Side-chain changes in a minibinder against a LacI/GalR-like sensor domain protein

The target is a transcriptional regulator from Victivallales that contains a LacI/GalR-like sensor domain.

Target sequence: MNTYTRLFLESHSMSAQKSQAIVRRIADEIRRGEHGDTGSAFMTVREICDEFGVSLVTAQRIVNQLKTAGLLSRSGKRLNIAARQFTPSGPRRAGVLVTNIDNPFFSRLLNAVELAGRRRGIEIISAGSNYDPDHEARQLEMLAGSGADGFLICPAHDSKSAPVLNALKLPFVLVGRRVAGVDADVVMVNDFEAGRMAAAHLFEQGCRDFIYLGISHFLDDMRGRGFSFELHERGIALGPERCVWVNLAGDDNTLPGRVRELCGGRRTGVFCYHDLLALRMLRAARLCGLEIPREVSIVGVDDLPAAAEAFPSLSSISYPIQQIAENALEMLLRRSERSFAGAGAVNYLDPSLVIRESSHEIPDGPAVSQGRRII

Starting minibinder, 65 residues: MKWEERTSLYDFIELHRKNGNPRSQRFLKKLLTDPEFAALLAAQGLLSEKELAVVRYWRPIREAE

Co-folded model of the target and the binder:
Amino acid sequence: MNTYTRLFLESHSMSAQKSQAIVRRIADEIRRGEHGDTGSAFMTVREICDEFGVSLVTAQRIVNQLKTAGLLSRSGKRLNIAARQFTPSGPRRAGVLVTNIDNPFFSRLLNAVELAGRRRGIEIISAGSNYDPDHEARQLEMLAGSGADGFLICPAHDSKSAPVLNALKLPFVLVGRRVAGVDADVVMVNDFEAGRMAAAHLFEQGCRDFIYLGISHFLDDMRGRGFSFELHERGIALGPERCVWVNLAGDDNTLPGRVRELCGGRRTGVFCYHDLLALRMLRAARLCGLEIPREVSIVGVDDLPAAAEAFPSLSSISYPIQQIAENALEMLLRRSERSFAGAGAVNYLDPSLVIRESSHEIPDGPAVSQGRRII
Amino acid sequence: MKWEERTSLYDFIELHRKNGNPRSQRFLKKLLTDPEFAALLAAQGLLSEKELAVVRYWRPIREAE
């Protein structure tokens, strides 16, 4: 590639980057209502040229992108706001209630919701229930009293949350799970498939002995059901003693003892309800002198940053957090519209498996020194 | 039977029995038609006694479909 061609390509790239920055700025302004309601006159092409210091061709490209995004429409020679950034009954502040503030998954979810809310002109306030339905009720009252006019709710319980949710006067969307007896919009991830994929992977890695490490106060454990089902389809009936139930509310130090009882004879595949539990399992296996993945293979859920940084690094089921946040807020906006009614909609998203060192044996690499680990 | 206190499994069956993905459908078929598999889940702690009653309730309805 000659110098002239390279410089030309670089110049075009810089122009496209400037154009994209202007599009994002204008789109955000339109969504915030800074250019008026739907039907209001927007800037002329000439005004865009003057305001942003761009050519007529660049201004036309900006307009076309905004029209394609549904934010502008043309009526004759005039551009008008087409965005549905204003719904008089829509929330200006959404209360987000999560279950476990100590689990970084929820801080990542909250960050994604806050960013998605900012793009939509929705202020986000938040609280935690710690899986306690009575506390959940108090926190929803507090959020409403703080000016929330709609909710995103990770339910504290799969049935005991129903009375307070059914009594809510404000629109809401459930995130992560349904609540028995509640007809509501929900954004869910296929937790059954999460458990199924974990079992399939561990079996394919050569495990024939298995443990499910679950959480004792959860009633709707589709992760565990998916795990047990897939093993059963492969001819393995997971024994009841191989399902280990941990109490997250207490200081449960029994795990190393259970690892000594259940592991060490054959390569054992362990599926943990989530990464925090899997990190405890990693530690327990190491305290017992077991090699990972050769003697114990471990898979978690959440794909927390700590999973990648653990030693060995932790294989984990990853959720589409950005899509969860976007879909939940869009469903809340739609439910808040006066003309929108009907039975609760289900938005069902797929997880993915991130394979790391805790469940996948790394082959011997070239140039590995005798008796020394290079990586 | 009053189902006001029914488990999330009842709601899961309602949601997925007609419109679930193929893997969820296979699970439900096995759960509803294989009593030994249901008993295994119950013994594992993955199916409560209330949920086992839900499975028994749905079995005749599933067979009629």
């Amino acid at each position: 590639m000659n110098t002239y061609t390279r410089l030309f390509l670089e110049s075009h790239s810089m122009s496209a980057q400037k154009s994209q920055a202007i599009v994002r700025r204008i789109a955000d302004e339109i969504r915030r209502g800074e250019h008026g309601d739907t039907g209001s006159a927007f800037m002329t092409v000439r005004e865009i040229c003057d305001e942003f210091g761009v050519s007529l061709v660049t201004a036309q490209r900006i307009v076309n992108q905004l029209k394609t995004a549904g934010l502008l429409s043309r009526s004759g020679k005039r551009l008008n706001i087409a965005a549905r950034q204003f719904t008089p009954s829509g929330p200006r502040r959404a209360g987000v209630l999560v279950t476990n503030i100590d689990n970084p998954f929820f801080s990542r979810l909250l960050n994604a919701v806050e960013l998605a809310g900012r793009r939509r002109g929705i202020e986000i306030i938040s609280a935690g229930s710690n899986y306690d339905p009575d506390h959940e009720a108090r926190q929803l009252e507090m959020l409403a009293g703080s000016g929330a006019d709609g909710f995103l709710i990770c339910p504290a319980h799969d049935s005991k949350s129903a009375p307070v949710l059914n009594a809510l006067k404000l629109p809401f969307v459930l995130v992560g799970r349904r609540v028995a007896g509640v007809d509501a919009d929900v954004v869910m991830v296929n937790d059954f498939e999460a458990g199924r994929m974990a079992a399939a992977h561990l079996f394919e890695q050569g495990c024939r002995d298995f443990i499910y490490l679950g959480i004792s106060h959860f009633l709707d454990d589709m992760r565990g059901r998916g795990f047990s089902f897939e093993l059963h389809e492969r001819g393995i009936a997971l024994g009841p003693e191989r399902c280990v139930w941990v109490n997250l509310a207490g200081d449960d130090n029994t795990l190393p003892g259970r690892v000594r009882e259940l592991c060490g004879g054959r390569r054992t595949g362990v599926f943990c309800y989530h990464d925090l539990l899997a990190l405890r399992m990693l530690r327990a296996a190491r305290l017992c002198g077991l090699e990972i993945p050769r003697e114990v293979s471990i898979v978690g859920v959440d794909d927390l940053p700590a999973a990648a940084e653990a030693f060995p690094s932790l294989s984990s089921i990853s959720y589409p957090i950005q899509q969860i946040a976007e879909n939940a807020l869009e469903m809340l906006l739609r439910r808040s519209e006066r003309s929108f009614a009907g039975a609760g909609a289900v938005n069902y998203l797929d997880p993915s498996l991130v394979i790391r060192e805790s469940s996948h044996e790394i082959p011997d690499g070239p140039a590995v020194s005798q008796g020394r680990r290079i990586i | 039977m009053k189902w006001e206190e029914r488990t999330s499994l009842y709601d899961f069956i309602e949601l997925h029995r007609k419109n679930g993905n193929p893997r969820s459908q296979r699970f439900l078929k096995k759960l509803l038609t294989d009593p030994e598999f249901a008993a295994l889940l119950a013994a594992q702690g993955l199916l409560s006694e209330k949920e086992l009653a839900v499975v028994r309730y749905w079995r005749p309805i599933r067979e009629a479909e």

The site centres on a target helix carrying Met222, Arg225, Ser228, Phe229, His232 and Glu233. Phe192 and Arg196 lie on another helix, Trp245, Val346 and Tyr348 on strands, and Asp220 in a loop. Throughout, residues numbered up to 65 are the binder's, and higher numbers are the target's.

All structures and binding effects here come from computation rather than measurement. Each variant is built on and compared with the template, meaning the best design so far.

1. Engineered into the starting template, leucine in place of His16 is predicted to preserve binding. The histidine, on helix 1, lies against target Tyr348 and hydrogen-bonds to it, whereas leucine finds no lasting partner. That contact seems dispensable, and the template stays as it is.

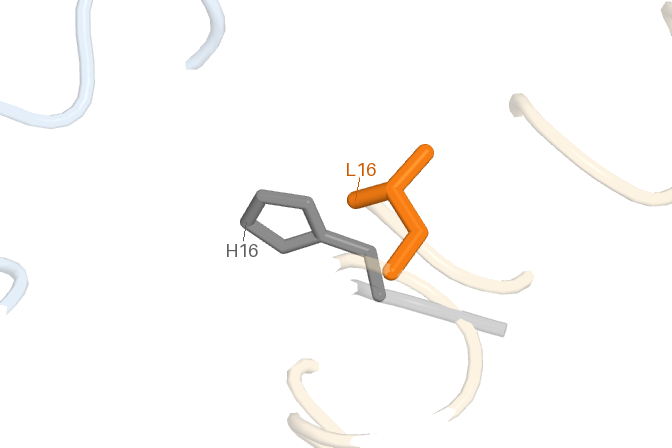
Leucine in place of His16, with the old side chain gray and the new one orange; target residues, blue in close-ups, are too distant to appear here. The close-ups each come from a single predicted structure, whose polar contacts are dashed; the discussion ignores those that don't recur across predictions.

2. The variant with arginine in place of Ser8 is modelled as an equally effective binder. This helix 1 position gives up a hydrogen bond to target Asp220 and forms a salt bridge with Asp158. One polar contact appears to compensate for the other, and Ser8 is retained.

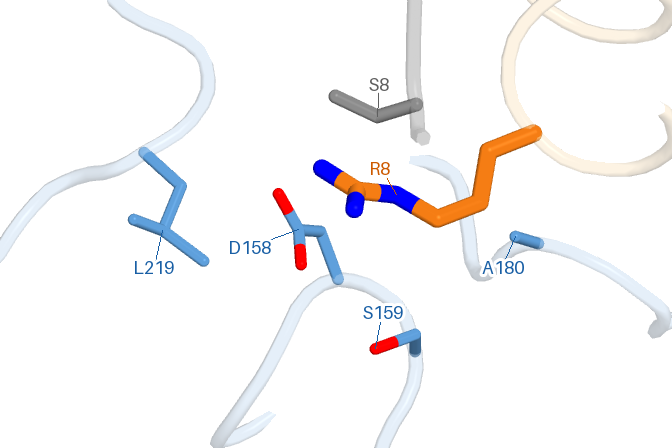
Arginine in place of Ser8, with target Asp158, Ser159, Ala180 and Leu219.

3. Set against the template, glutamine in place of Phe27 is predicted to underperform by a wide margin. From helix 2, the phenylalanine rests against target Phe192, Arg225 and Phe229. Glutamine still reaches both rings but loses Arg225, and the binder shifts on the site. A polar amide is probably a poor substitute for a ring in these aromatic surroundings, so Phe27 stays.

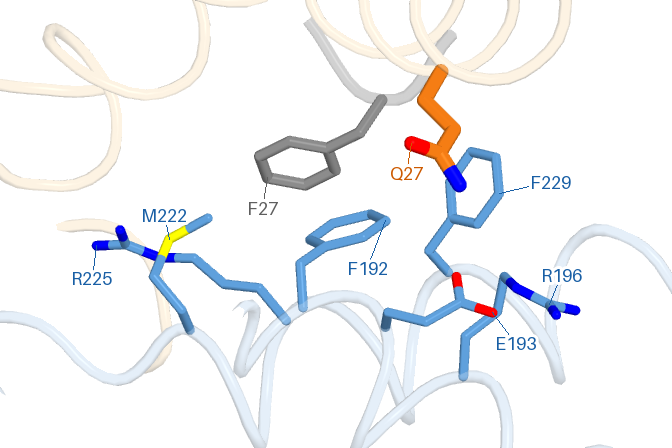
Glutamine in place of Phe27, with target residues including Phe192, Arg225 and Phe229.

4. Introducing glutamine in place of Leu15 leaves predicted binding about the same. Both side chains reach from helix 1 to target Val346, suggesting that this contact does not require a strictly hydrophobic residue. The mutation is not carried forward.

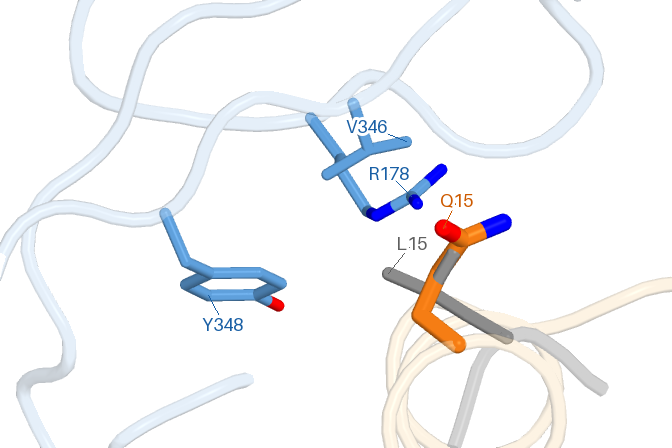
Glutamine in place of Leu15, with target Arg178, Val346 and Tyr348.

5. With alanine in place of Arg23 and isoleucine in place of Gln44, the variant is a weaker predicted binder. On helix 2, alanine removes a positive charge from beside target Arg196 and touches Phe192. On helix 3, Gln44 hydrogen-bonds to target Ser228, to the Leu238 backbone and, through its own backbone, to Trp245. Isoleucine loses these bonds, keeps contact with Cys243 and adds Gly239 and Pro240. This variant alone cannot separate the two effects, and the pair is set aside.

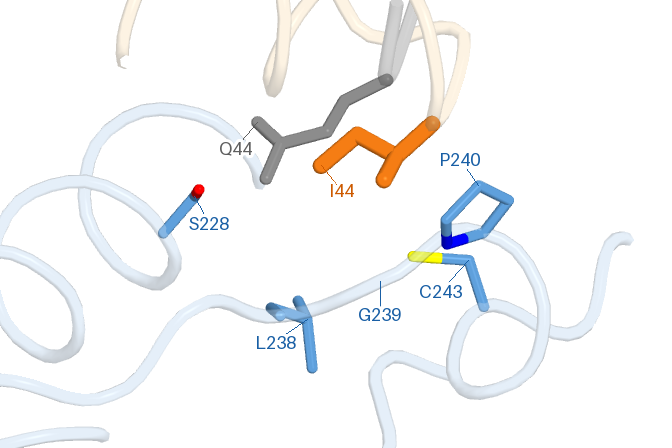
Isoleucine in place of Gln44, with target Ser228, Leu238, Gly239, Pro240 and Cys243.

6. On its own, alanine in place of Arg23 is computed to outperform the template. Alanine stays in contact with target Arg196 without bringing a like charge. That relief plausibly explains the gain, even though binder Arg26 now approaches Arg196 and Lys30 loses its polar bonds to His232 and Glu233. The result also points to Ile44 as the liability in the previous variant. Ala23 enters the template.

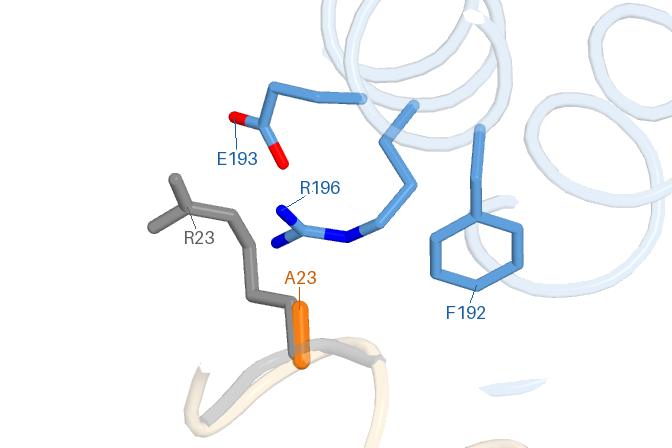
Alanine in place of Arg23, with target Phe192, Glu193 and Arg196.

7. Built into this template, proline in place of Trp3 tightens predicted binding. The tryptophan, in the N-terminal loop, has no persistent target contact, and proline only grazes Ala180 and Gly181. Such light contact hardly explains the gain, though proline may help by restricting the loop's motion. Pro3 is carried forward.

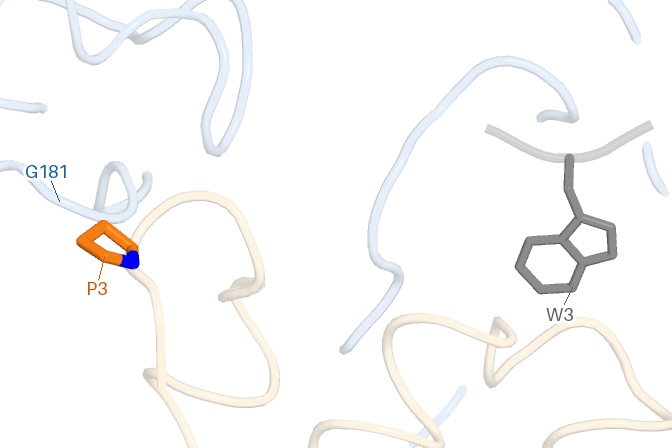
Proline in place of Trp3, with target Gly181.

8. The variant with isoleucine in place of Ser24 and glutamate in place of Phe37 is expected to be a far weaker binder. In the template, Ser24 on helix 2 brushes target Phe192, while Phe37 on helix 3 lies against Phe229 and His232. The variant cannot be placed reliably on the target, so its contacts are unknown. Trading an aromatic contact for a charge could be costly, as could crowding at position 24, but neither mutation is isolated. Both are dropped.

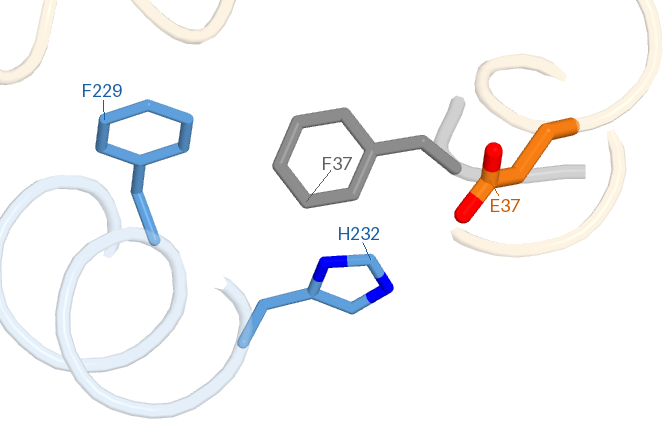
Glutamate in place of Phe37, overlaid on the template's pose, with target Phe229 and His232.

9. Compared with the template, methionine in place of Phe12 is predicted to fall short. The helix 1 ring spans target Phe192 and Met222, but methionine reaches only Met222, and binder His16 also loses hold of Tyr348. A flexible chain apparently covers this patch less well than a broad ring, and Phe12 stays.

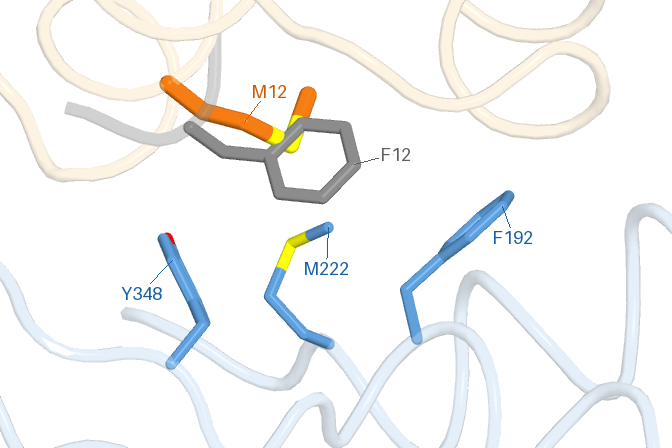
Methionine in place of Phe12, with target Phe192, Met222 and Tyr348.

10. Engineered into the template, isoleucine in place of Arg26 loosens modelled binding. This helix 2 arginine sits near target Arg196, but it also leans on Phe229 and forms a salt bridge with Glu233. Isoleucine keeps only the Phe229 contact. The bridge seems to be worth more than the repulsion costs, which is a reason to check all of a charge's partners before removing it. Arg26 is retained.

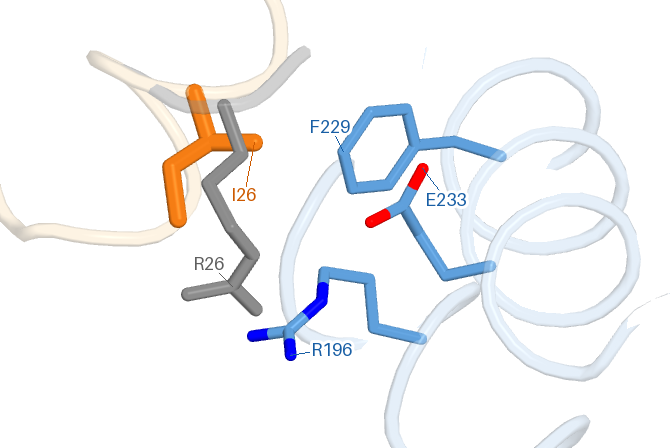
Isoleucine in place of Arg26, with target Arg196, Phe229 and Glu233.

11. With serine in place of Leu41, the variant is a much weaker predicted binder. The helix 3 leucine only skims target Ser228, and serine makes no stable contact. Yet the binder moves, separating Ser8 from target Asp220 and Phe12 from target Phe192. Leucine may support the binder's own fold and so position other residues for binding. It remains in the template.

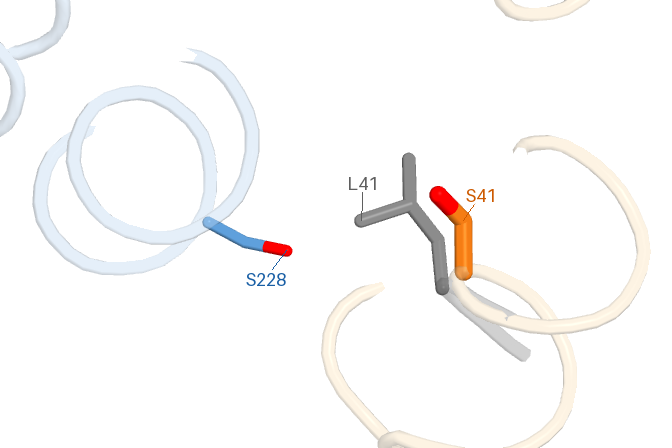
Serine in place of Leu41, with target Ser228.

12. Together, lysine in place of Ser8 and leucine in place of Gln44 are computed to trail the template by far. Lysine still touches target Asp220 but loses the serine's hydrogen bond. Leucine lies along Leu238, Gly239, Pro240 and Cys243 and keeps the backbone bond to Trp245, but its side chain cannot hydrogen-bond to Ser228 or Leu238. Losing polar anchors at two places may explain the drop, although each mutation's share is unknown. Neither is kept.

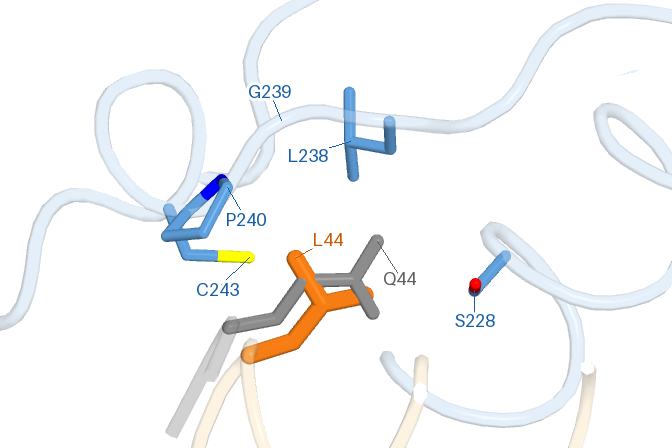
Leucine in place of Gln44, with target Ser228, Leu238, Gly239, Pro240 and Cys243.

13. Introducing histidine in place of Lys30 is expected to preserve binding. The helix 2 lysine touches target Phe229 and His232, while histidine touches only Phe229. The His232 contact from this position appears to matter little, and the template is unchanged.

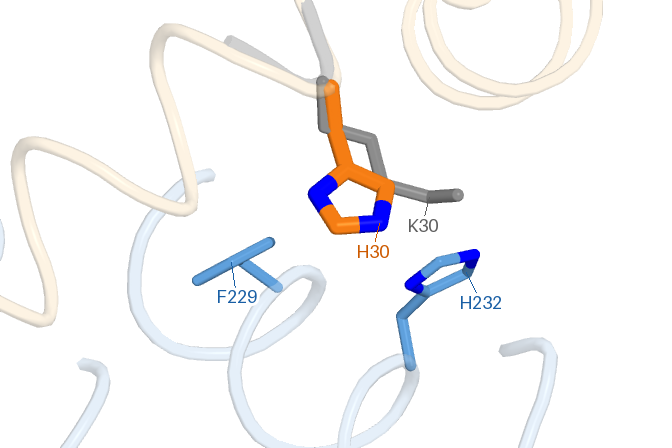
Histidine in place of Lys30, with target Phe229 and His232.

14. The variant with glutamine in place of Lys50 is modelled as a weaker binder. The lysine, on helix 4, makes only glancing contact with target Ser159, and glutamine has no steady partner. These contacts do not account for the loss, which might reflect longer-range electrostatics. Lys50 stays.

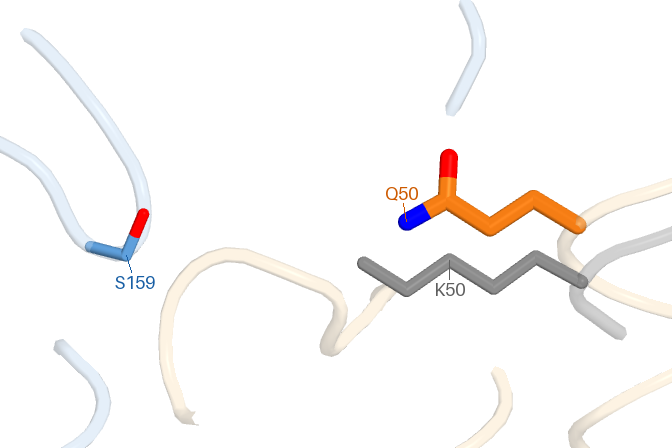
Glutamine in place of Lys50, with target Ser159.

15. Set against the template, proline in place of Phe27 is predicted to perform far worse. Proline retains contact with target Phe192 and Phe229 but not Arg225, and binder Ala23 parts from Arg196. As with glutamine here, losing the large aromatic ring is a likely cause, and proline may also distort helix 2. The mutation is discarded.

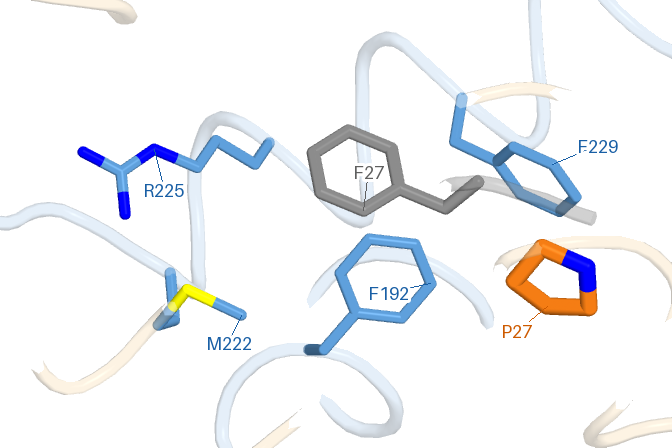
Proline in place of Phe27, with target Phe192, Met222, Arg225 and Phe229.

16. Built into the template alone, isoleucine in place of Gln44 weakens predicted binding. It again meets target Gly239, Pro240 and Cys243 while forfeiting the hydrogen bonds to Ser228, Leu238 and Trp245. With the mutation isolated, the likely reading is that added nonpolar contact cannot repay those bonds. Gln44 is retained.

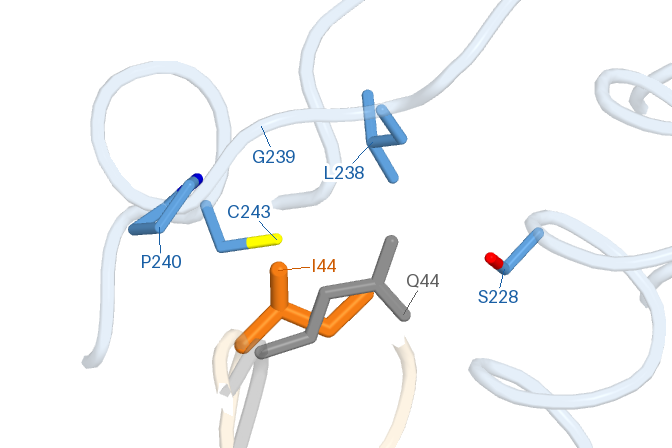
Isoleucine in place of Gln44, with target Ser228, Leu238, Gly239, Pro240 and Cys243.

17. With aspartate in place of Glu51 and tyrosine in place of Arg62, the variant is a stronger predicted binder. Both positions are on helix 4. The shorter acid keeps the salt bridge to target Arg225 and remains near the like charge of Asp220, while neither residue at position 62 engages the target steadily. Elsewhere, binder Pro3 settles against Ala180 and Leu46 gains Tyr212, as Ala43 leaves Pro240. A subtle adjustment of fit may be responsible, but neither mutation can be credited alone. Both are carried forward.

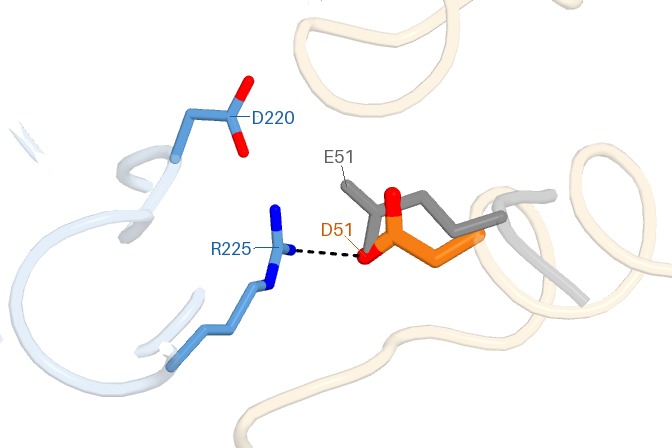
Aspartate in place of Glu51, with target Asp220 and Arg225.

The best design overall combines Pro3, Ala23, Asp51 and Tyr62. It is predicted to bind far better than the starting design, and its interface is modelled with confidence.

Final sequence: MKPEERTSLYDFIELHRKNGNPASQRFLKKLLTDPEFAALLAAQGLLSEKDLAVVRYWRPIYEAE

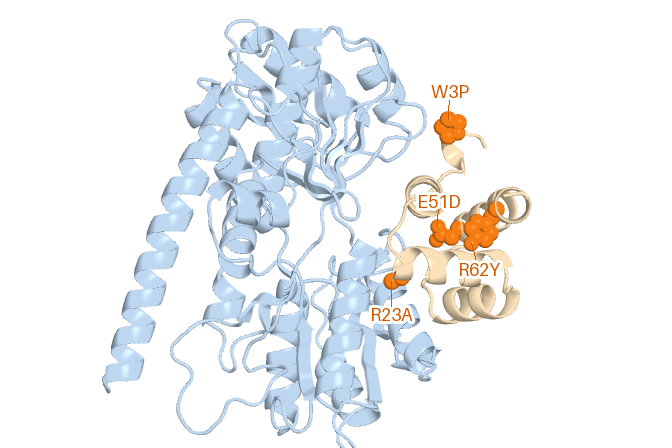
The final complex, with the target pale blue, the binder pale orange and side chains that differ from the start as orange spheres.

For this target, the predictions favor an aromatic centre bordered by well-matched polar contacts. Binder Phe12, Phe27 and Phe37 cover target Phe192, Met222, Phe229 and His232, with the clearest case for a ring at position 27. Around them, the models favor glutamine at 44 for hydrogen bonds to Ser228 and Leu238, arginine at 26 to pair with Glu233, and a small neutral residue at 23 beside Arg196. The best design also holds target Arg225 with Leu46 and an acid at 51, though neither is tested alone.

Pro3, Leu41 and Lys50 are favored despite limited target contact, while positions 8, 15, 16 and 30 tolerate the single mutations tried. The predictions argue against removing the central rings, replacing the Gln44 amide with a hydrophobic side chain, putting a small polar residue at 41, or facing Arg196 with a positive charge at 23.